Substitutions in a nanobody designed against YncB

The starting design is a 117-residue nanobody modelled against a largely helical patch of YncB, an NADP-dependent oxidoreductase from Gammaproteobacteria. Every structure and binding outcome here is computed rather than measured.

Target sequence: MPGFTAYMGLLDIGQPKEGETLVVAAATGPVGATVGQIGKLKGCRVVGVAGGAEKCRHAIEVLGFDVCLDHHADDFAEQLVKACPKGIDIYYENVGGKVFDAVLPLLNTSARIPVCGLVSSYNATELPPGPDRLPLLMATVLKKRIRLQGFIIAQDYGHRIHEFRRRWGNG

Starting nanobody: EVQLVESGGGLVQPGGSLTLSCAASGFTVSSNIMAWYRQAPGKKRELVAFIVPDGFIDYMDSVKGRFTISRDNAKNSVYLQMNSLRAEDTAVYYCAALQLRKGSPSWGQGTLVTVSS

The predicted pose of the binder on its target:
């Protein structure tokens, strides 16, 4: 069921539209792969981000992404600018950090950022390590009117998971 | 050599039903994202419904509750059951597969559905 999280977050929060640009973090993971493929089906330009050349090749050749960038590259931010000539309309967030820093300045007005969470992440007792990006994020949200929304599958979409199982399990 | 062949289109009165079929060859439908698109005269082609390999299904808003996508892995086929048809459902319907390694869908030739009194 790894695709179920990807479907709900992308469709309900991301709301992909034809001609828009979708950036997918962790492009070759179970969630990112499905998010990217559905983005292609919806008519988006799909830009993946992965760790290493082999994963990027897989995203392009097997998963059908338009571009995939290696976040280890020294010039990753410059590559992202070139990959997103019309800016970014949807950023599917799983990672944060360096990737998020490069994405922020490219966000279009009214961009959407689905933030996928598992139940274990919901129960975390400490903030993630890293620099305080909150002031820049809030300024960007205001300036660009960004929709940033988290979701946790067990709490937000649990009833749809049961509906899915009921339909396929009723035989 | 990927092929998609649609059938089942025709003329039907408002409120009627049709079942569209899509027979696939050259790939396995259960391992790919399969979709139905439609294109009305003078309009852009639009996504109607899709099914992913793990069985998740989604529909465009205007057909939810009226249309059902399904697949039969043994026949390597995909279907679109269309109920409570309306005039605005008149279009050429295309079966599509999200083709690996090409970056774009493979398309069938389409089947015409006309909803008219």
């Amino acid at each position: 069921m790894p695709g179920f999280t990807a479907y709900m977050g992308l469709l309900d929060i991301g709301q992909p539209k034809e001609g828009e640009t979708l950036v997918v973090a962790a492009a070759t993971g179970p969630v990112g792969a499905t998010v990217g493929q559905i983005g292609k089906l919806k008519g988006c330009r799909v830009v993946g981000v992965a760790g290493g050349a082999e994963k990027c090749r897989h995203a392009i050749e097997v998963l059908g992404f338009d571009v995939c960038l290696d976040h280890h590259a020294d010039d990753f931010a410059e590559q992202l600018v070139k990959a997103c000539p019309k800016g970014i309309d949807i950023y599917y967030e799983n990672v944060g950090g360096k990737v998020f820093d490069a994405v922020l300045p490219l966000l279009n007005t009214s961009a959407r950022i689905p933030v996928c969470g598992l139940v274990s992440s919901y129960n975390a007792t400490e903030l993630p390590p890293g620099p305080d990006r909150l002031p820049l994020l809030m300024a960007t949200v205001l300036k660009k009117r960004i929709r940033l929304q988290g979701f946790i599958i067990a709490q937000d979409y649990g009833h749809r998971i049961h509906e899915f199982r009921r339909r396929w399990g009723n035989g | 050599e990927v092929q998609l062949v649609e059938s089942g289109g025709g003329l039907v009165q408002p409120g009627g039903s049709l079942t569209l079929s899509c027979a696939a060859s050259g790939f396995t439908v259960s391992s790919n994202i399969m979709a139905w698109y439609r294109q009305a005269p003078g309009k852009k082609r639009e996504l109607v419904a899709f099914i992913v390999p793990d069985g998740f299904i989604d529909y465009m808003d205007s057909v939810k509750g009226r249309f059902t996508i399904s697949r039969d892995n043994a026949k390597n086929s995909v279907y679109l059951q269309m109920n409570s048809l309306r005039a605005e459902d008149t279009a050429v319907y295309y079966c599509a597969a999200l083709q690996l390694r090409k970056g774009s869908p493979s398309w069938g030739q389409g089947t015409l559905v006309t909803v008219s009194s």

Numbering runs sequentially along each chain, not by an antibody scheme. The nanobody gathers I33, L47 and F50 around target L41, whose backbone accepts a hydrogen bond from binder Y37. In the CDR2 loop, V52, D54 and F56 meet target Y7, while CDR3 reaches target Q37 and V62. Each variant is built on the best design so far, the incumbent. Residues belong to the binder unless marked as the target's.

1. I33 rests against target Q37 and L41, and L100 against target V62; I51 and I57 make no steady contact. Where does a variant with I33→V, I51→L, I57→L and L100→I stand? Result: about level with the incumbent in predicted binding, so the starting design stays. V33 and I100 keep the same partners, and V52 adds target T34 and I38. These conservative hydrophobic swaps seem tolerated together.

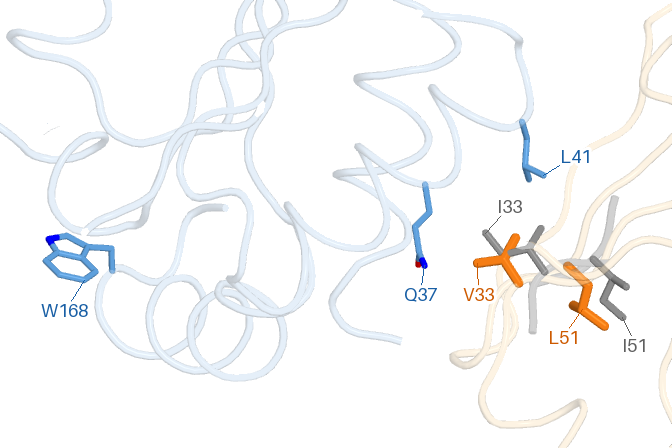
I33→V and I51→L with target Q37, L41 and W168; old side chains are gray, new ones orange and target residues blue. Throughout, dashed lines are the polar contacts of just the one model drawn; some don't hold up in repeat predictions, and the text doesn't count them.

2. D58 lies against target L11, while I51 has no regular partner. Would I51→T with D58→A be a step backward? Result: yes, predicted binding worsens sharply. No reliable pose emerges. Shortening D58 may cost packing, or threonine may support CDR2 less well from within.

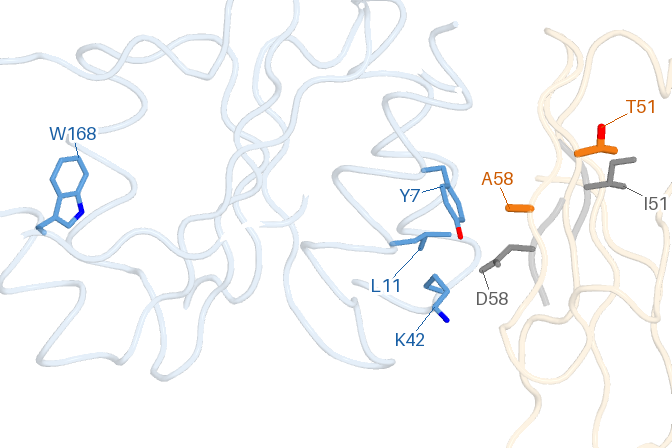
D58→A and I51→T with target Y7, L11, K42 and W168.

3. I33 and L98 both meet target Q37, and I33 also target L41. A35 grazes target L41, and R101 target E61 and V62. Good or bad for binding: I33→T, A35→S, L98→H and R101→Y? Result: very bad, by prediction. The nanobody cannot be placed confidently, perhaps because three nonpolar side chains near target L41 turn polar at once.

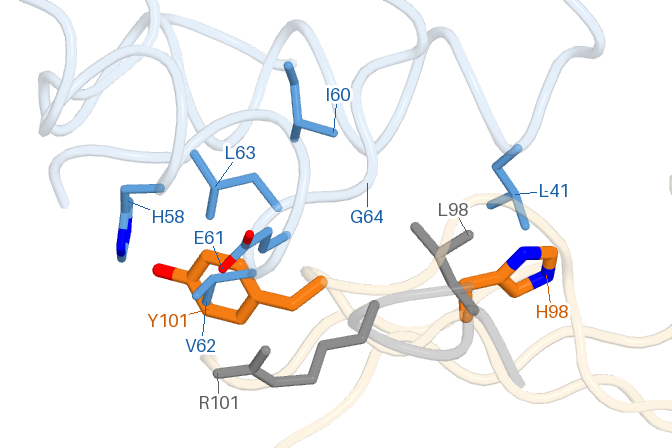
R101→Y and L98→H, laid onto the earlier design's pose, with target L41, E61 and V62.

4. L100 contacts target V62; I57, S104 and P105 have no steady partners. Gain, loss or no change from I57→L, L100→R, S104→G and P105→I? Result: a predicted gain, and all four enter the incumbent. L57 reaches target R167, I105 brushes target K40, and G104 stays clear. R100 keeps target V62, plausibly through its hydrocarbon stem. No single substitution can take the credit.

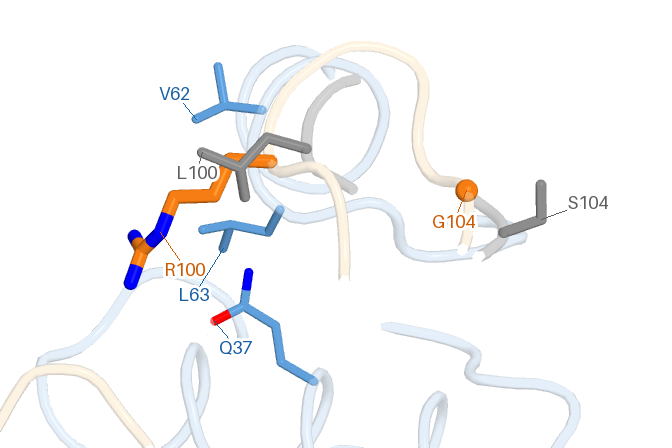
L100→R and S104→G with target Q37, V62 and L63.

5. F56 nestles among target F4, Y7, M8 and L11. Is F56→W a favourable change? Result: no, it is predicted to be unfavourable. Tryptophan keeps the other partners but loses target L11, suggesting that the larger ring fits this hydrophobic patch less well.

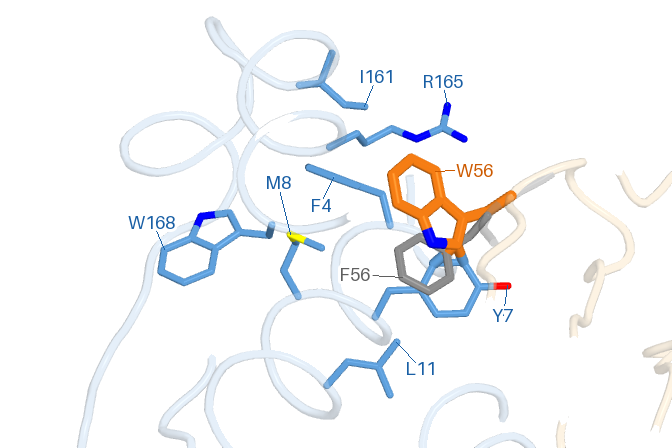
F56→W with target F4, Y7, M8 and L11.

6. F50 covers target I38 and L41, F56 the patch around target Y7, and R100 target V62; I51 has no steady contact. Where do F50→M, I51→H, F56→E and R100→Q leave the design? Result: far behind the incumbent in predicted binding. There is no dependable pose. Removing two aromatic rings and bringing a charge to a greasy surface is a likely cause.

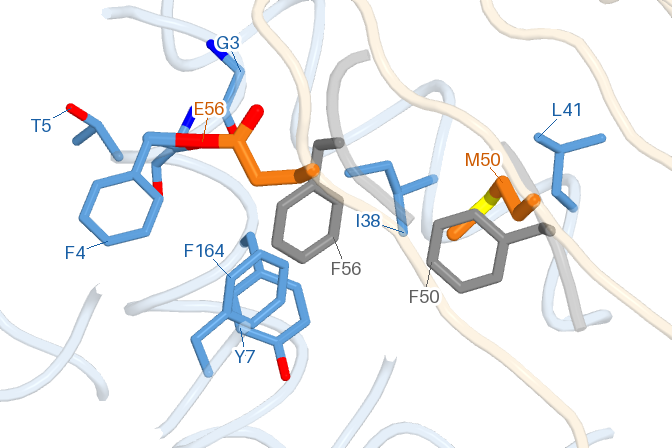
F56→E and F50→M with target F4, Y7, I38 and L41.

7. The incumbent's F56 still touches target F4, Y7, M8 and L11. Would F56→K be a step backward? Result: yes, a long one in the prediction. This substitution alone leaves the pose uncertain. Considered alongside tryptophan and glutamate, lysine suggests that the patch prefers a nonpolar ring of phenylalanine's size.

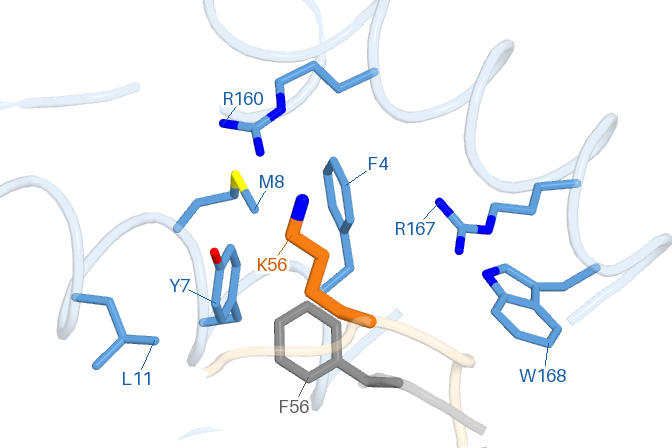
F56→K with target F4, Y7, M8 and L11.

8. F50 sits on target I38 and L41, while G55 skims target R167 and W168. Good or bad: F50→W with G55→F? Result: very bad for predicted binding. No convincing complex appears. Either larger side chain could crowd the interface, and the CDR2 turn may need glycine's backbone freedom.

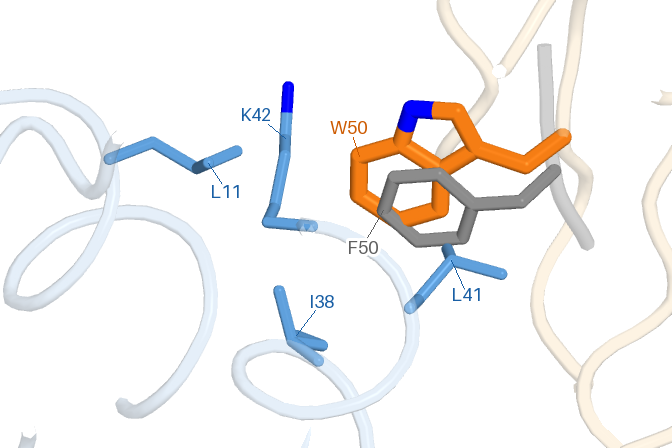
F50→W with target L11, I38, L41 and K42.

9. G55 and L57 lie by target R167, L98 meets target Q37 and K40, and R100 meets target V62. Gain, loss or no change from G55→N, L57→Y, L98→H and R100→Q? Result: a large predicted loss. Without a trustworthy pose, contacts cannot explain it, though replacing G55 and introducing H98 each featured in an earlier setback.

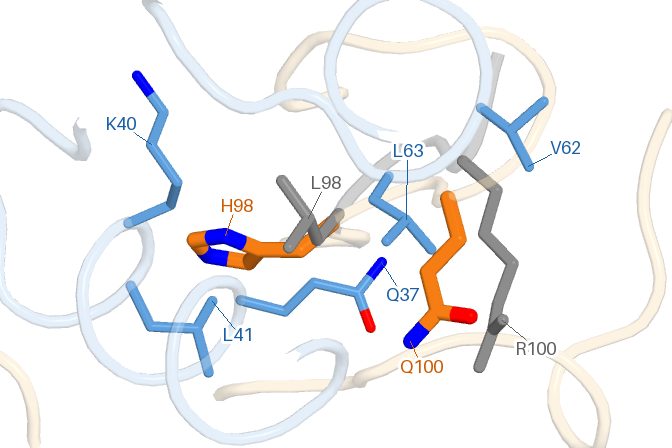
R100→Q and L98→H, laid onto the earlier design's pose, with target Q37, K40 and V62.

10. V52 leans on target Y7, and G103 lightly touches target K40 and G64. Is V52→N with G103→A favourable? Result: no, strongly unfavourable as modelled. The placement becomes unreliable. A polar amide may pack poorly against target Y7, or alanine may constrain CDR3.

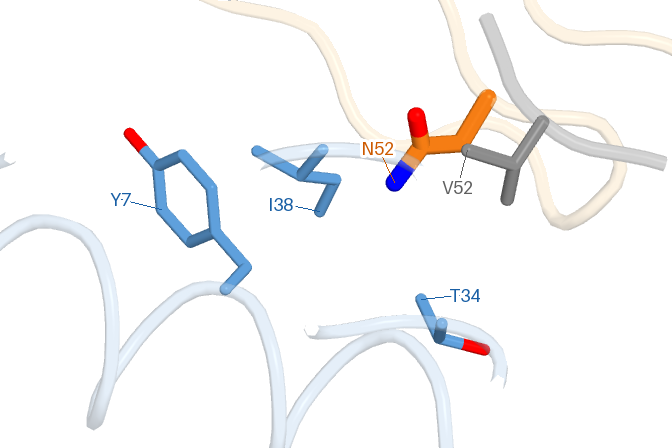
V52→N with target Y7, T34 and I38.

11. A35 grazes target L41, and F50 covers target I38 and L41. L98 contacts target Q37 and K40, with G103 brushing the latter. Where does a variant with A35→W, F50→L, L98→W and G103→S stand? Result: far behind the incumbent, by prediction. Its position is unresolved; two tryptophans may overfill the space around target L41.

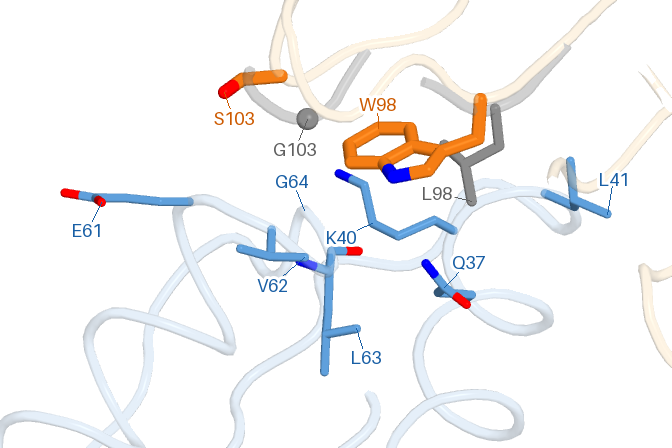
L98→W and G103→S, laid onto the earlier design's pose, with target Q37, K40 and L41.

12. D58 contacts target L11, and L98 target Q37 and K40. Would D58→N with L98→I be a step backward? Result: no, a predicted step forward, and both join the incumbent. I98 keeps target Q37 and trades target K40 for L41, while N58 only grazes target L11. Binder Y37 now also presses against target L41, and R101 forms a backbone-to-backbone hydrogen bond with target E61. Fuller burial of target L41 may explain the gain, although neither substitution is tested alone.

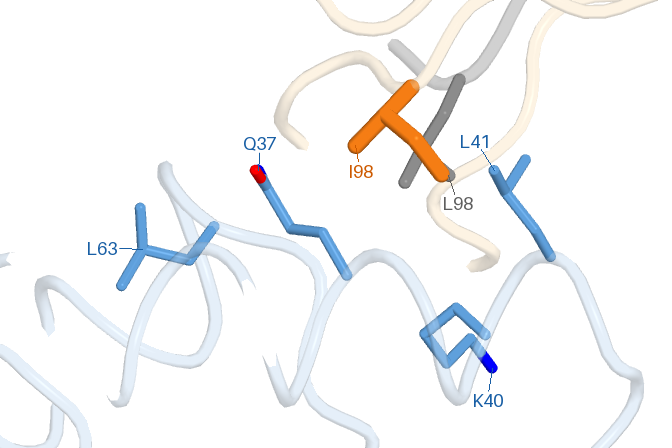
L98→I with target Q37, K40, L41 and L63.

13. F56 now contacts target F164 as well as target F4, Y7, M8 and L11; I105 skims target K40 and L41. Good or bad: F56→W with I105→Y? Result: very bad in the prediction. No credible pose is found. Tryptophan already hurt on its own, and a bulky tyrosine may compound the problem.

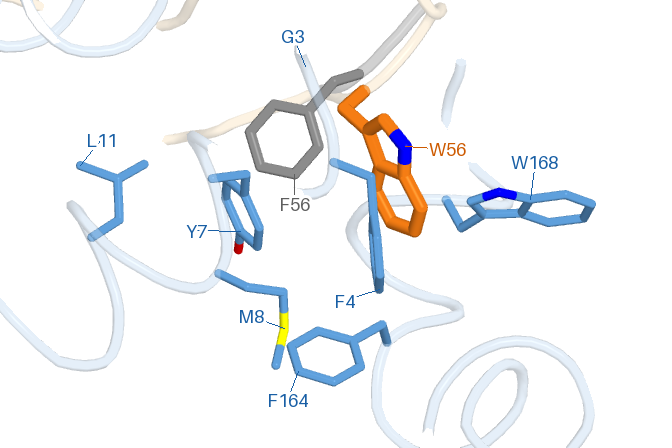
F56→W with target F4, Y7, M8, L11 and F164.

14. I33 lies against target Q37 and L41. Gain, loss or no change from I33→H? Result: a predicted loss. Histidine hydrogen-bonds to target Q37 and touches target I38, but leaves target L41. CDR3 gains backbone hydrogen bonds to target Q37 and V62, while losing R100's packing against target V62 and R101's bond to target E61. The new bonds apparently fail to repay the lost hydrophobic contact.

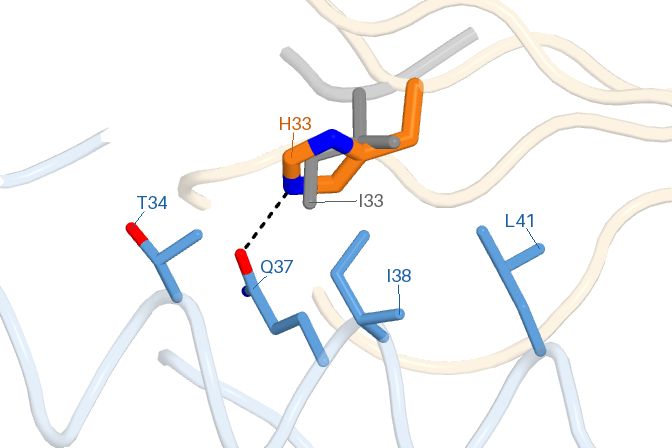
I33→H with target T34, Q37, I38 and L41.

15. F50 covers target I38 and L41, L57 brushes target F164, and R100 meets target V62; G55 currently has no steady partner. Are F50→Y, G55→L, L57→Y and R100→M favourable together? Result: no, they are predicted to be highly unfavourable. The binding arrangement is uncertain, and so is the cause, but earlier variants replacing F50 or G55 fared similarly.

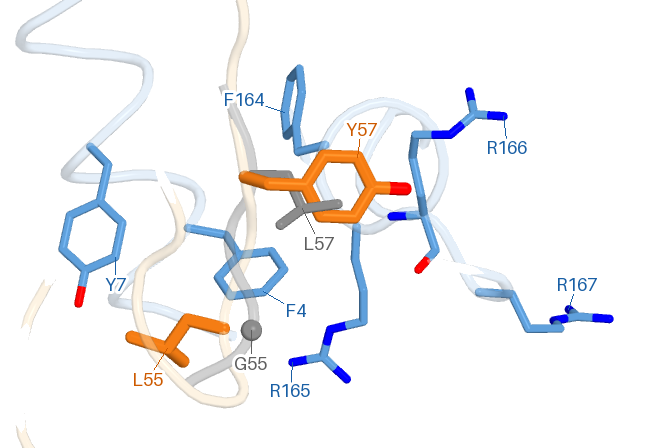
G55→L and L57→Y, laid onto the earlier design's pose, with target Y7, F164 and R167.

16. G103 makes only glancing contact with target K40. Where does G103→D stand? Result: behind the incumbent in predicted binding. Aspartate still just grazes that lysine, with no salt bridge apparent. A35 gains target L41, and D54 and F56 gain target G3, but V52 loses target Y7, D54 loses its hydrogen bond to that tyrosine, and F56 loses target M8. A CDR3 substitution thus seems to unsettle CDR2.

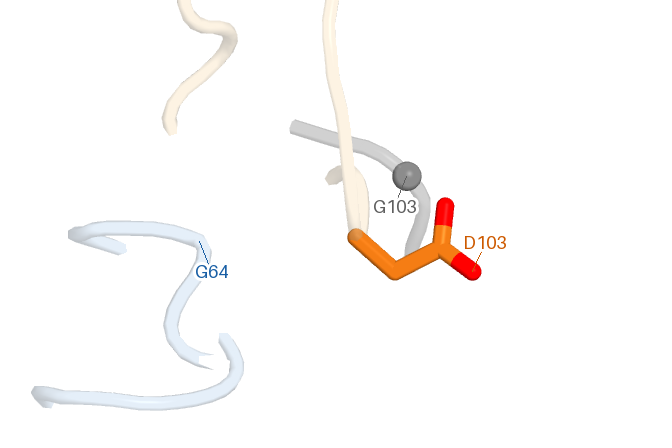
G103→D with target G64.

17. Q99 lightly touches target V62 and G64. Would Q99→Y be a step backward? Result: no, a predicted step forward, making this variant the incumbent. Tyrosine itself only brushes target V62, but A35 and I105 settle against target L41, and G103's backbone hydrogen-bonds to target K40. The benefit is probably indirect, through the shape of CDR3.

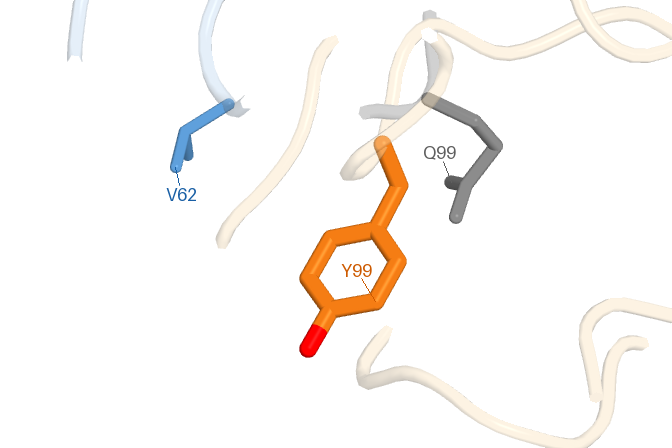
Q99→Y with target V62.

18. A35 and I105 contact target L41, G55's backbone hydrogen-bonds to target W168, and R101 skims target I60, E61 and G64. Good or bad: A35→S, G55→L, R101→S and I105→T? Result: very bad for modelled binding. No clear pose remains. Hydroxyl groups beside target L41 and the loss of glycine are both plausible causes.

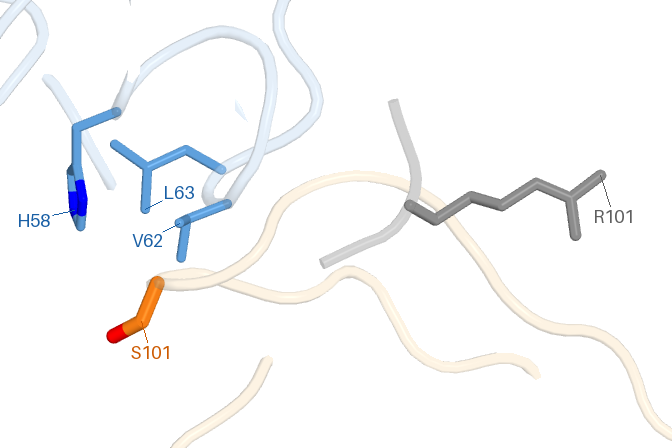
R101→S, laid onto the earlier design's pose, with target H58, V62 and L63.

The best design overall is variant 17, carrying I57→L, D58→N, L98→I, Q99→Y, L100→R, S104→G and P105→I. Its predicted binding is far better than the starting design's, and its interface is modelled with confidence.

Final nanobody: EVQLVESGGGLVQPGGSLTLSCAASGFTVSSNIMAWYRQAPGKKRELVAFIVPDGFLNYMDSVKGRFTISRDNAKNSVYLQMNSLRAEDTAVYYCAAIYRRKGGISWGQGTLVTVSS

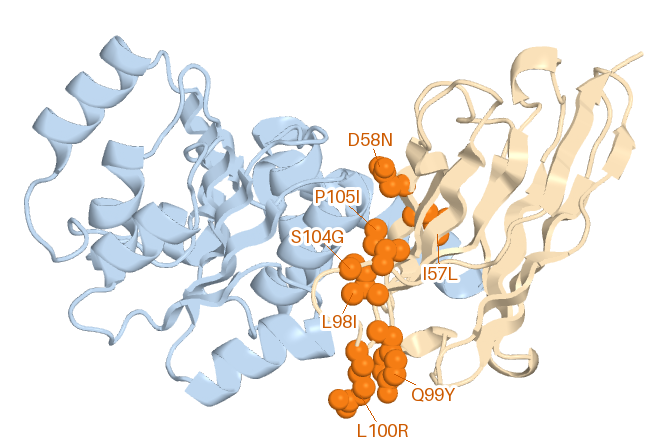
The final complex, with the target pale blue, the binder pale orange and side chains that differ from the start as orange spheres.

So what does this target want? The predictions favour a snug, mostly hydrophobic collar around target L41, built from binder I33, A35, Y37, L47, F50, I98 and I105, with Y37 also bonding to the target backbone. At the patch around target Y7, they favour phenylalanine at binder position 56, accompanied by small, nonpolar V52 and hydrogen-bonding D54. Next door, G55 offers its backbone to target W168.

In CDR3, the favoured design makes backbone hydrogen bonds from R100 to target V62 and from G103 to target K40, while K102 rests on target I60. Tyrosine at 99 helps despite hardly meeting the target, and position 100 appears to accommodate leucine, isoleucine or arginine.

The clearest things to avoid, each predicted to hurt alone, are lysine or tryptophan at 56, histidine at 33 and aspartate at 103. Replacing F50 or G55, or crowding the collar with bulky or polar side chains at several positions, also looks risky, though that evidence comes from combined substitutions.